A protein surface that mixes small nonpolar side chains with polar backbone poses a double problem: a partner must fit closely over the hydrocarbon while replacing the hydrogen bonds that water would otherwise supply. The site considered here, on the bacterial Holliday junction helicase RuvB, is such a surface, with charged side chains at its margins.

The target sequence is: MDRQILCVLMDKFGGGPVGAASLAVAVGEERQTLEEVHEPYLIQIGFLKRTPQGRVATPHAFKHLGKPLTTGTDQPRLL

The starting design, a helical minibinder of 83 residues, is: SSLIYRRQRNLVRLLRESRRRPVDRNDLKKAFLEVFYAFKEINPKVSARKVLELVFEDYGFSEADRKYYKEKFKDVFDEVESQ

The two are predicted to dock like this:
């Protein structure tokens, strides 16, 4: 599940930001389970951050999973 | 290609802009359809109504705001839901 959450966040949301309700539906999980079970671990190991705009994958998460950082058509002021 | 976040923000921008000036209902319909189809690609069972509620929840719309936009743009939202 934790790898799936990071992959969805990176592949479908470009590493975020994305709201908790949207992320939960995208991974097929209850919002409460995502927030209380999975996110605390991902934050603790430095792969996820909660920001005012939503959840964001960290550069460490991109490097760990071998995915390129979001660039190109996404504007720098969003990431 | 296109990120759900960018499409959600475009929909939110049009909704909020409608408080200050008229917005084209076809532009609003297109913006909502883009969010809806992006979510259906990930979760084919998602409804258009659920997608609208996710945007309201994640972008901090009050219950009063949600009621206002649902009433004001009922025609647009019903058209998308019927698809």

All structures and effects described here come from computation, and none from experiment.

At the outset, the binder's first helix places I4 against target F13, Y5 against P17 and Q8 at S22. Its second sets F39 against target S22, and I42 against K12 and A26. On its third, L54 covers target A21 and V25, E57 pairs with R31, and D58 hydrogen-bonds to the S22 side chain and the backbone of A20, A21 and S22. Each candidate derives from the best design so far, called the parent.

## Candidate 1: K50Y and D58W

The predicted outcome of K50Y with D58W is a large loss of binding. Binder K50 only grazes target V25 in the parent, whereas D58 is extensively hydrogen-bonded, a role that tryptophan's bulky ring is ill suited to fill. The candidate has no reliable placement, and the two effects cannot be separated.

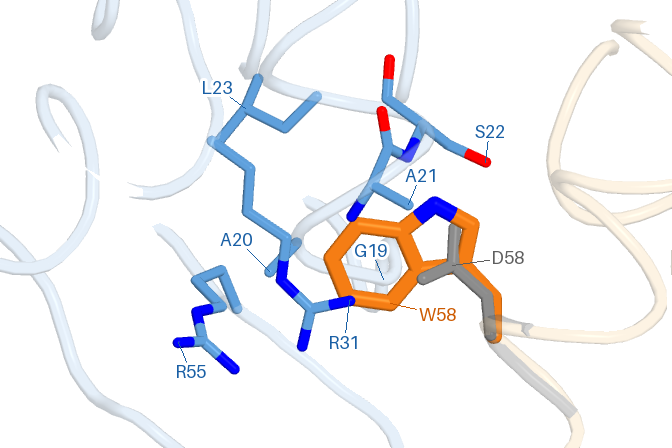
D58W overlaid on the parent's pose near target G19 to S22, with the old side chain gray, the new one orange and target residues blue. Throughout, dashed lines are the polar contacts of just the one model drawn; some don't hold up in repeat predictions, and the text doesn't count them.

## Candidate 2: I42M and D58M

For I42M with D58M, the model expects binding to fall sharply. Methionine keeps position 42 nonpolar beside target K12 and A26, but removes the carboxylate at 58. No dependable complex emerges, and either substitution could contribute.

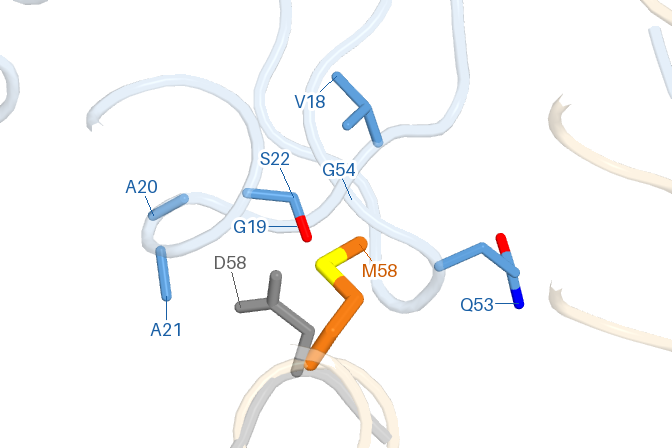
D58M overlaid on the parent's pose near target G19 to S22.

## Candidate 3: D58T

The D58T variant is predicted to associate far less readily than the parent. This substitution alone leaves the pose uncertain. Target A20 to S22 begin a helix, where backbone NH groups lack partners and favor a nearby negative charge. Aspartate probably caps this helix end in a way that threonine's neutral hydroxyl cannot.

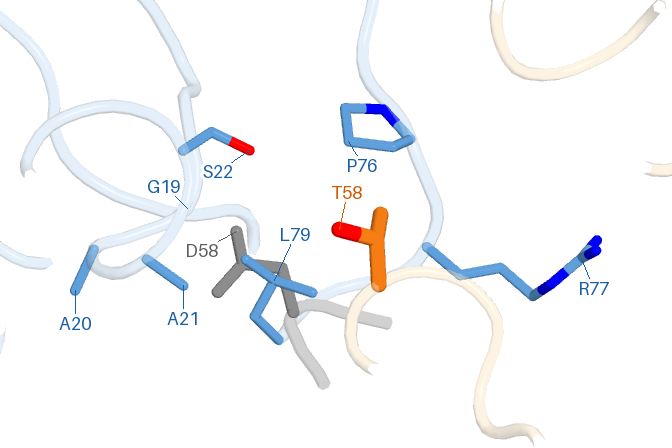
D58T with target G19, A20, A21 and S22.

## Candidate 4: L3K and D58T

L3K with D58T brings a large computed loss of binding, again without a trustworthy pose. Binder L3 has no persistent target contact in the parent. D58T suffices to explain the result, and the added lysine does not rescue it.

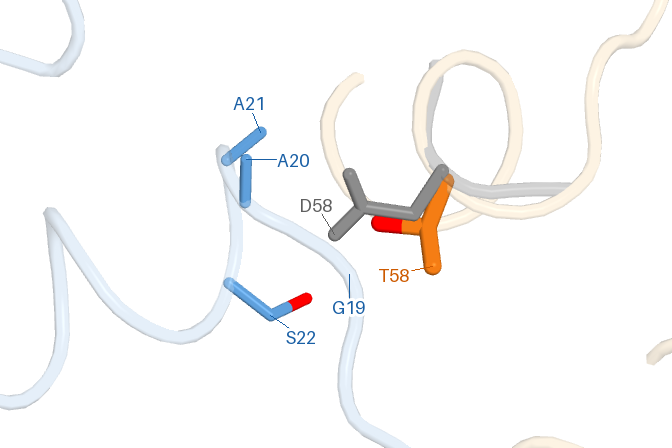
D58T overlaid on the parent's pose beside target G19 to S22.

## Candidate 5: E57Y

For E57Y, the model expects binding to rise substantially. Glutamate packs against target A21 and forms a salt bridge with R31. Tyrosine keeps the A21 contact and both packs against R31 and hydrogen-bonds to it. An exposed salt bridge competes with water, so a ring that also buries part of the arginine may be worth more.

Elsewhere, binder F39 reaches target F13, K50 settles against V25, and N43 gains a hydrogen bond to the V25 backbone. This candidate becomes the parent.

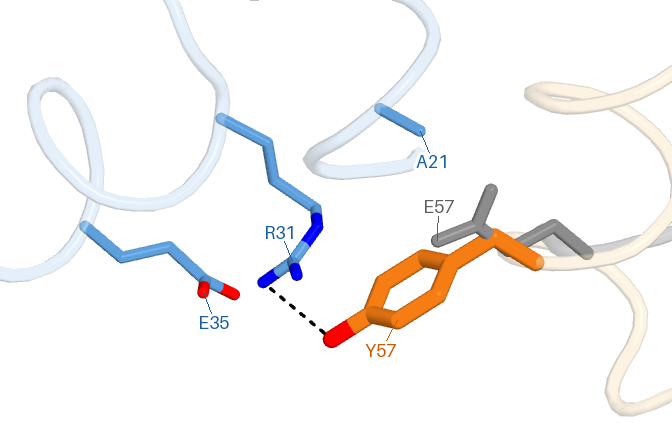
E57Y with target A21, R31 and E35.

## Candidate 6: N43H and D58N

The variant carrying N43H and D58N is predicted to associate far less readily than the parent, and cannot be placed with confidence. Histidine replaces the amide that bonds to the target's V25 backbone. Asparagine keeps aspartate's shape at 58 but loses its charge and exchanges an acceptor for a donor. Either could disrupt backbone recognition.

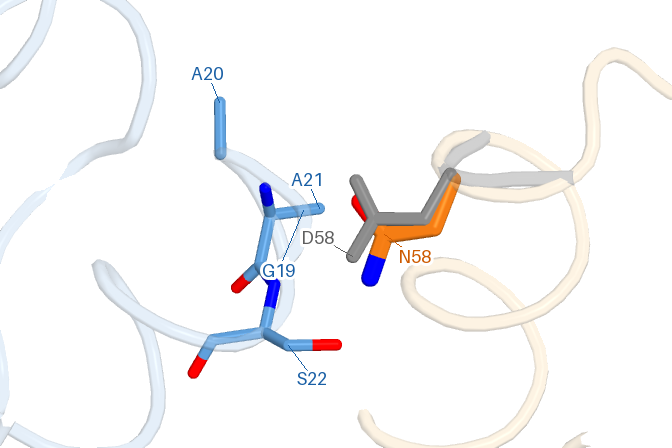
D58N overlaid on the parent's pose beside target G19 to S22.

## Candidate 7: S2A and Q8E

The modelled outcome of S2A with Q8E is a large loss of binding. In the parent, binder S2 touches target F13, and Q8 hydrogen-bonds to S22. Glutamate cannot donate a hydrogen bond as glutamine can, and it may bring a second negative charge near D58. With two changes and an unresolved pose, this remains conjecture.

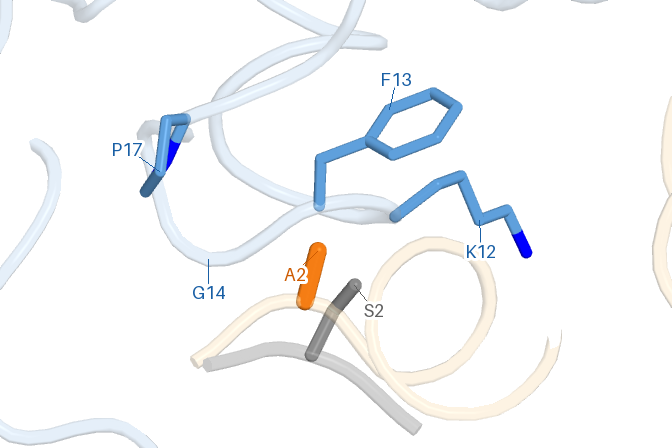
S2A with target K12, F13, G14 and P17.

## Candidate 8: F39W and K50L

For F39W with K50L, the model expects binding to fall steeply. Tryptophan keeps phenylalanine's contacts with target F13 and S22 and adds V25 and A26, while leucine, like lysine, rests on V25.

The binder shifts, however. Its S2 and Y5 gain hydrogen bonds to target backbone, but Q8 loses its bond to S22, Y57 its packing on R31, and D58 its contact with G19. The larger ring may be levering the partners out of register, although K50L cannot be excluded.

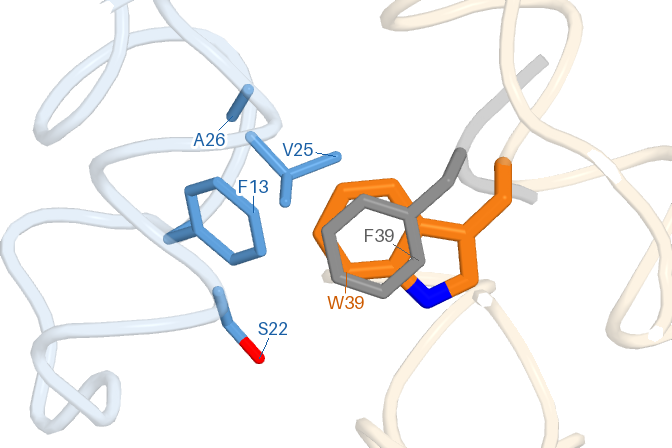
F39W with target F13, S22, V25 and A26.

## Candidate 9: I4M and L54A

The variant carrying I4M and L54A is predicted to associate more readily than the parent. Methionine retains the contact with target F13. Alanine touches only A21, where leucine also covers S22 and V25.

Binder F39 now leaves target F13 for V25 and A26, N43 packs against A26, and K50 leaves V25. A smaller residue at 54 may let the second helix seat more closely, but the credit belongs to the pair. Both substitutions pass into the new parent.

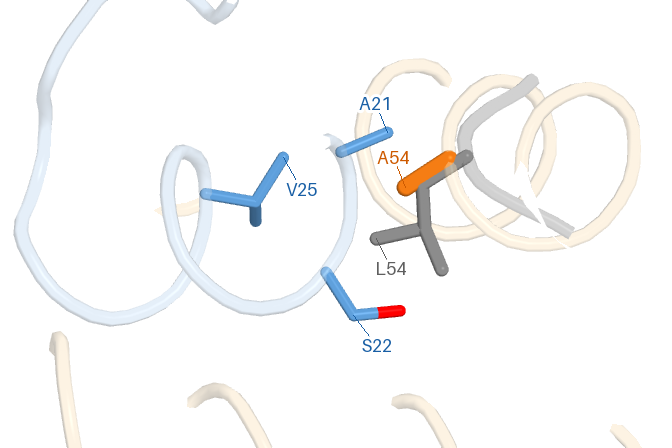
L54A with target A21, S22 and V25.

## Candidate 10: K45R

The computed outcome of K45R is no real change in binding. This binder loop position keeps its positive charge, and neither side chain engages the target consistently. The parent stands.

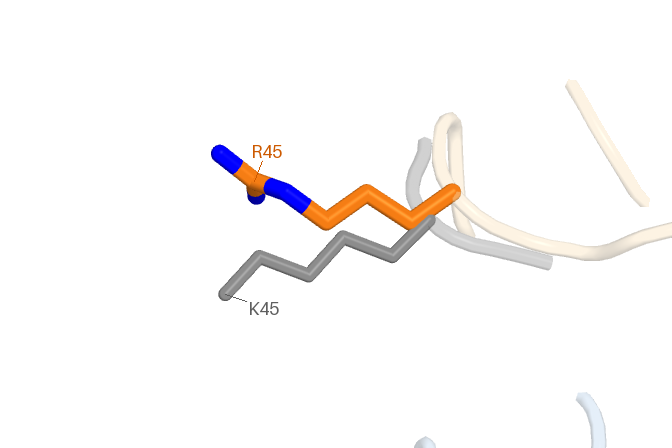
K45R, with no target residue near enough to draw.

## Candidate 11: R7M

For R7M, the model expects binding to hold. A charge disappears from the binder's first helix, but neither residue has a lasting target contact. The substitution is not retained.

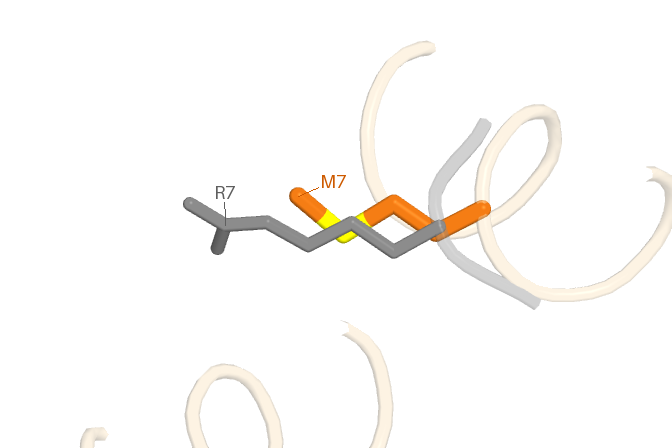
R7M, with no target residue in range.

## Candidate 12: V51A and A54Y

The variant carrying V51A and A54Y is predicted to associate far less readily than the parent. Position 51 gives up a marginal contact with target V25, while tyrosine at 54 reaches V25 as well as A21.

Binder Y5 gains packing and Y57 bonds to target E35, yet F39 loses A26, I42 loses K12, and N43 loses its backbone hydrogen bond. The tyrosine plausibly crowds the second helix away, though shrinking V51 could also disturb the binder's own packing.

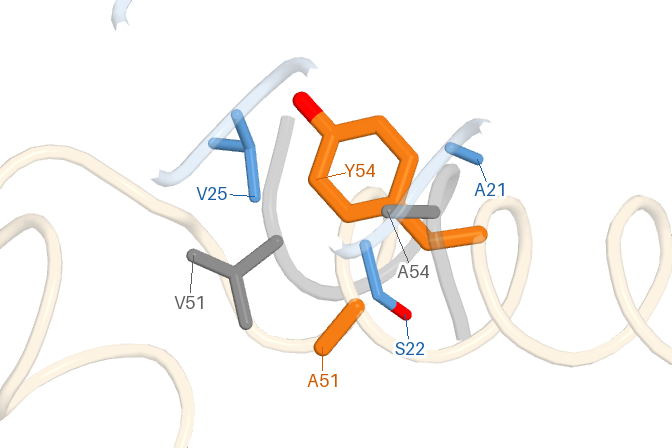
A54Y and V51A with target A21, S22 and V25.

## Candidate 13: V51F and D58E

The predicted outcome of V51F with D58E is a large loss of binding. Phenylalanine, like valine, only brushes target V25. Glutamate preserves the charge and the bonds to A21 and S22, but loses the A20 backbone bond, and binder S2 leaves target F13. The extra methylene may spoil the cap's geometry, although bulk at 51 could contribute.

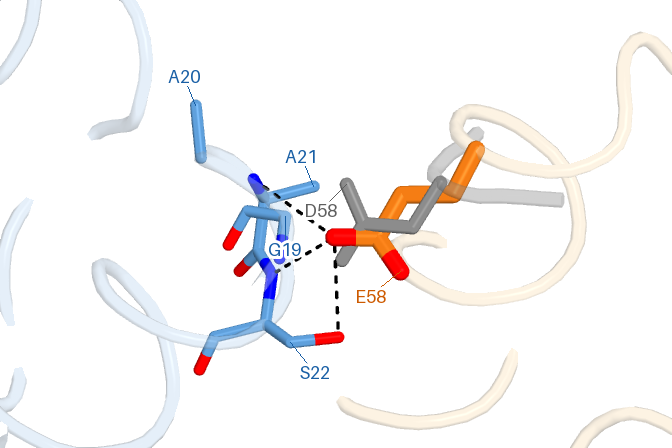
D58E with target G19, A20, A21 and S22.

## Candidate 14: E17Q

For E17Q, the model expects binding to stay level. This first-helix position has no regular partner on the target as either acid or amide, and the parent is kept.

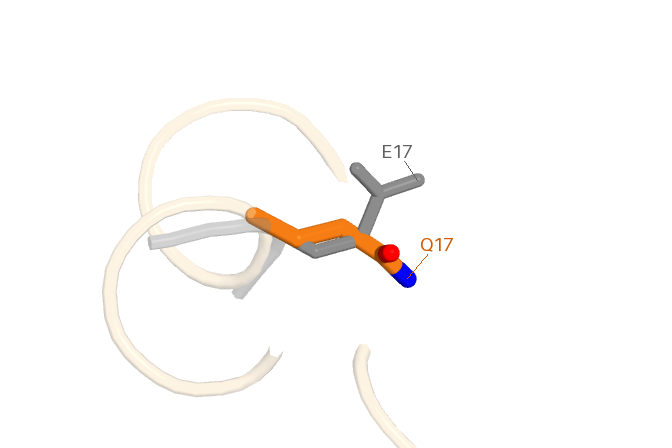
E17Q, with no target residue close by.

## Candidate 15: F32H

The F32H variant is predicted to associate about as readily as the parent. Neither ring maintains contact with the target. Binder F39 regains target F13 without evident benefit, and the parent remains.

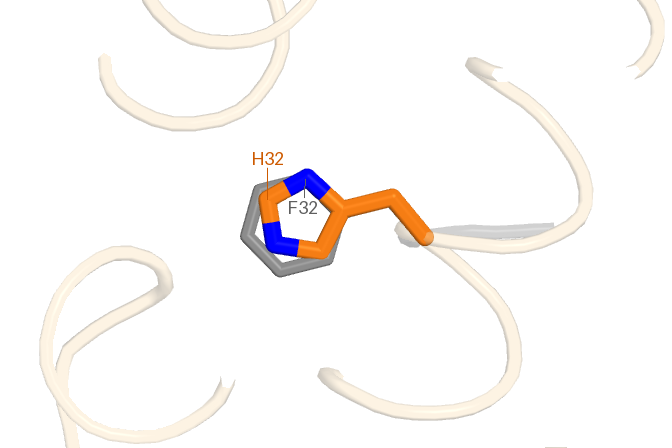
F32H, with no target residue within drawing distance.

## Candidate 16: M4L and A54L

M4L with A54L gives a computed loss of binding. Leucine at 4 still meets target F13, and leucine at 54 recovers S22 and V25. Binder Y5 and K50 gain packing, but F39 loses V25 and A26, and I42 loses F13. This partly reverses candidate 9 and supports the idea that bulk at 54 competes with the second helix, though position 4 again changes alongside it.

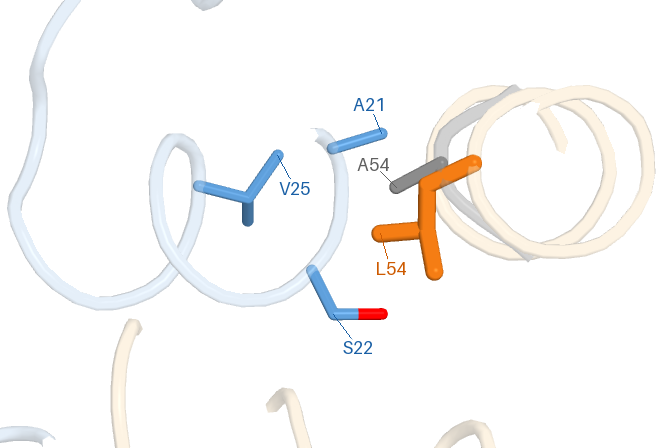
A54L with target A21, S22 and V25.

## Candidate 17: E34N

For E34N, the model expects binding to hold. Neither side chain at this second-helix position engages the target steadily, which probably makes the lost charge immaterial. The parent is unchanged.

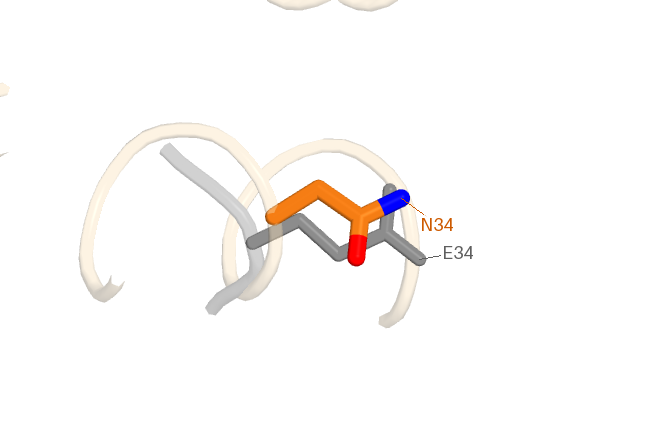
E34N, with no target residue nearby to show.

## The resulting design

The best design is candidate 9, carrying I4M, L54A and E57Y. Its interface is modelled with confidence, and it is predicted to bind far better than the starting design.

Its sequence is: SSLMYRRQRNLVRLLRESRRRPVDRNDLKKAFLEVFYAFKEINPKVSARKVLEAVFYDYGFSEADRKYYKEKFKDVFDEVESQ

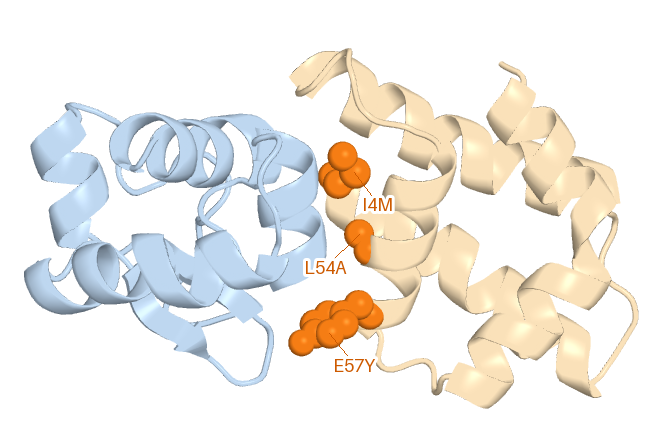
The whole complex, with the target pale blue, the binder pale orange and the side chains that differ from the start as orange spheres.

The predictions favor a short carboxylate, binder D58, at the start of the target helix formed by A20, A21 and S22. Every candidate that replaces it fares far worse, although only threonine is examined alone. They also favor tyrosine at 57, which offers target R31 both a ring surface and a hydrogen bond.

Around these positions, the favored binder covers target V8, K12, F13, V25 and A26 with nonpolar side chains, among them M4, F39, I42 and V46, while a small residue at 54 sits against A21. Binder amides Q8 and N43 bond to target S22 and the V25 backbone, and K50 pairs with E30.

On evidence from paired substitutions, the predictions discourage extra bulk at 39 or 54 and an acid at 8, and they offer little for changes at the noncontacting positions 7, 17, 32, 34 and 45. Above all, they favor packing that leaves the hydrogen bonds to the target's backbone and S22 intact.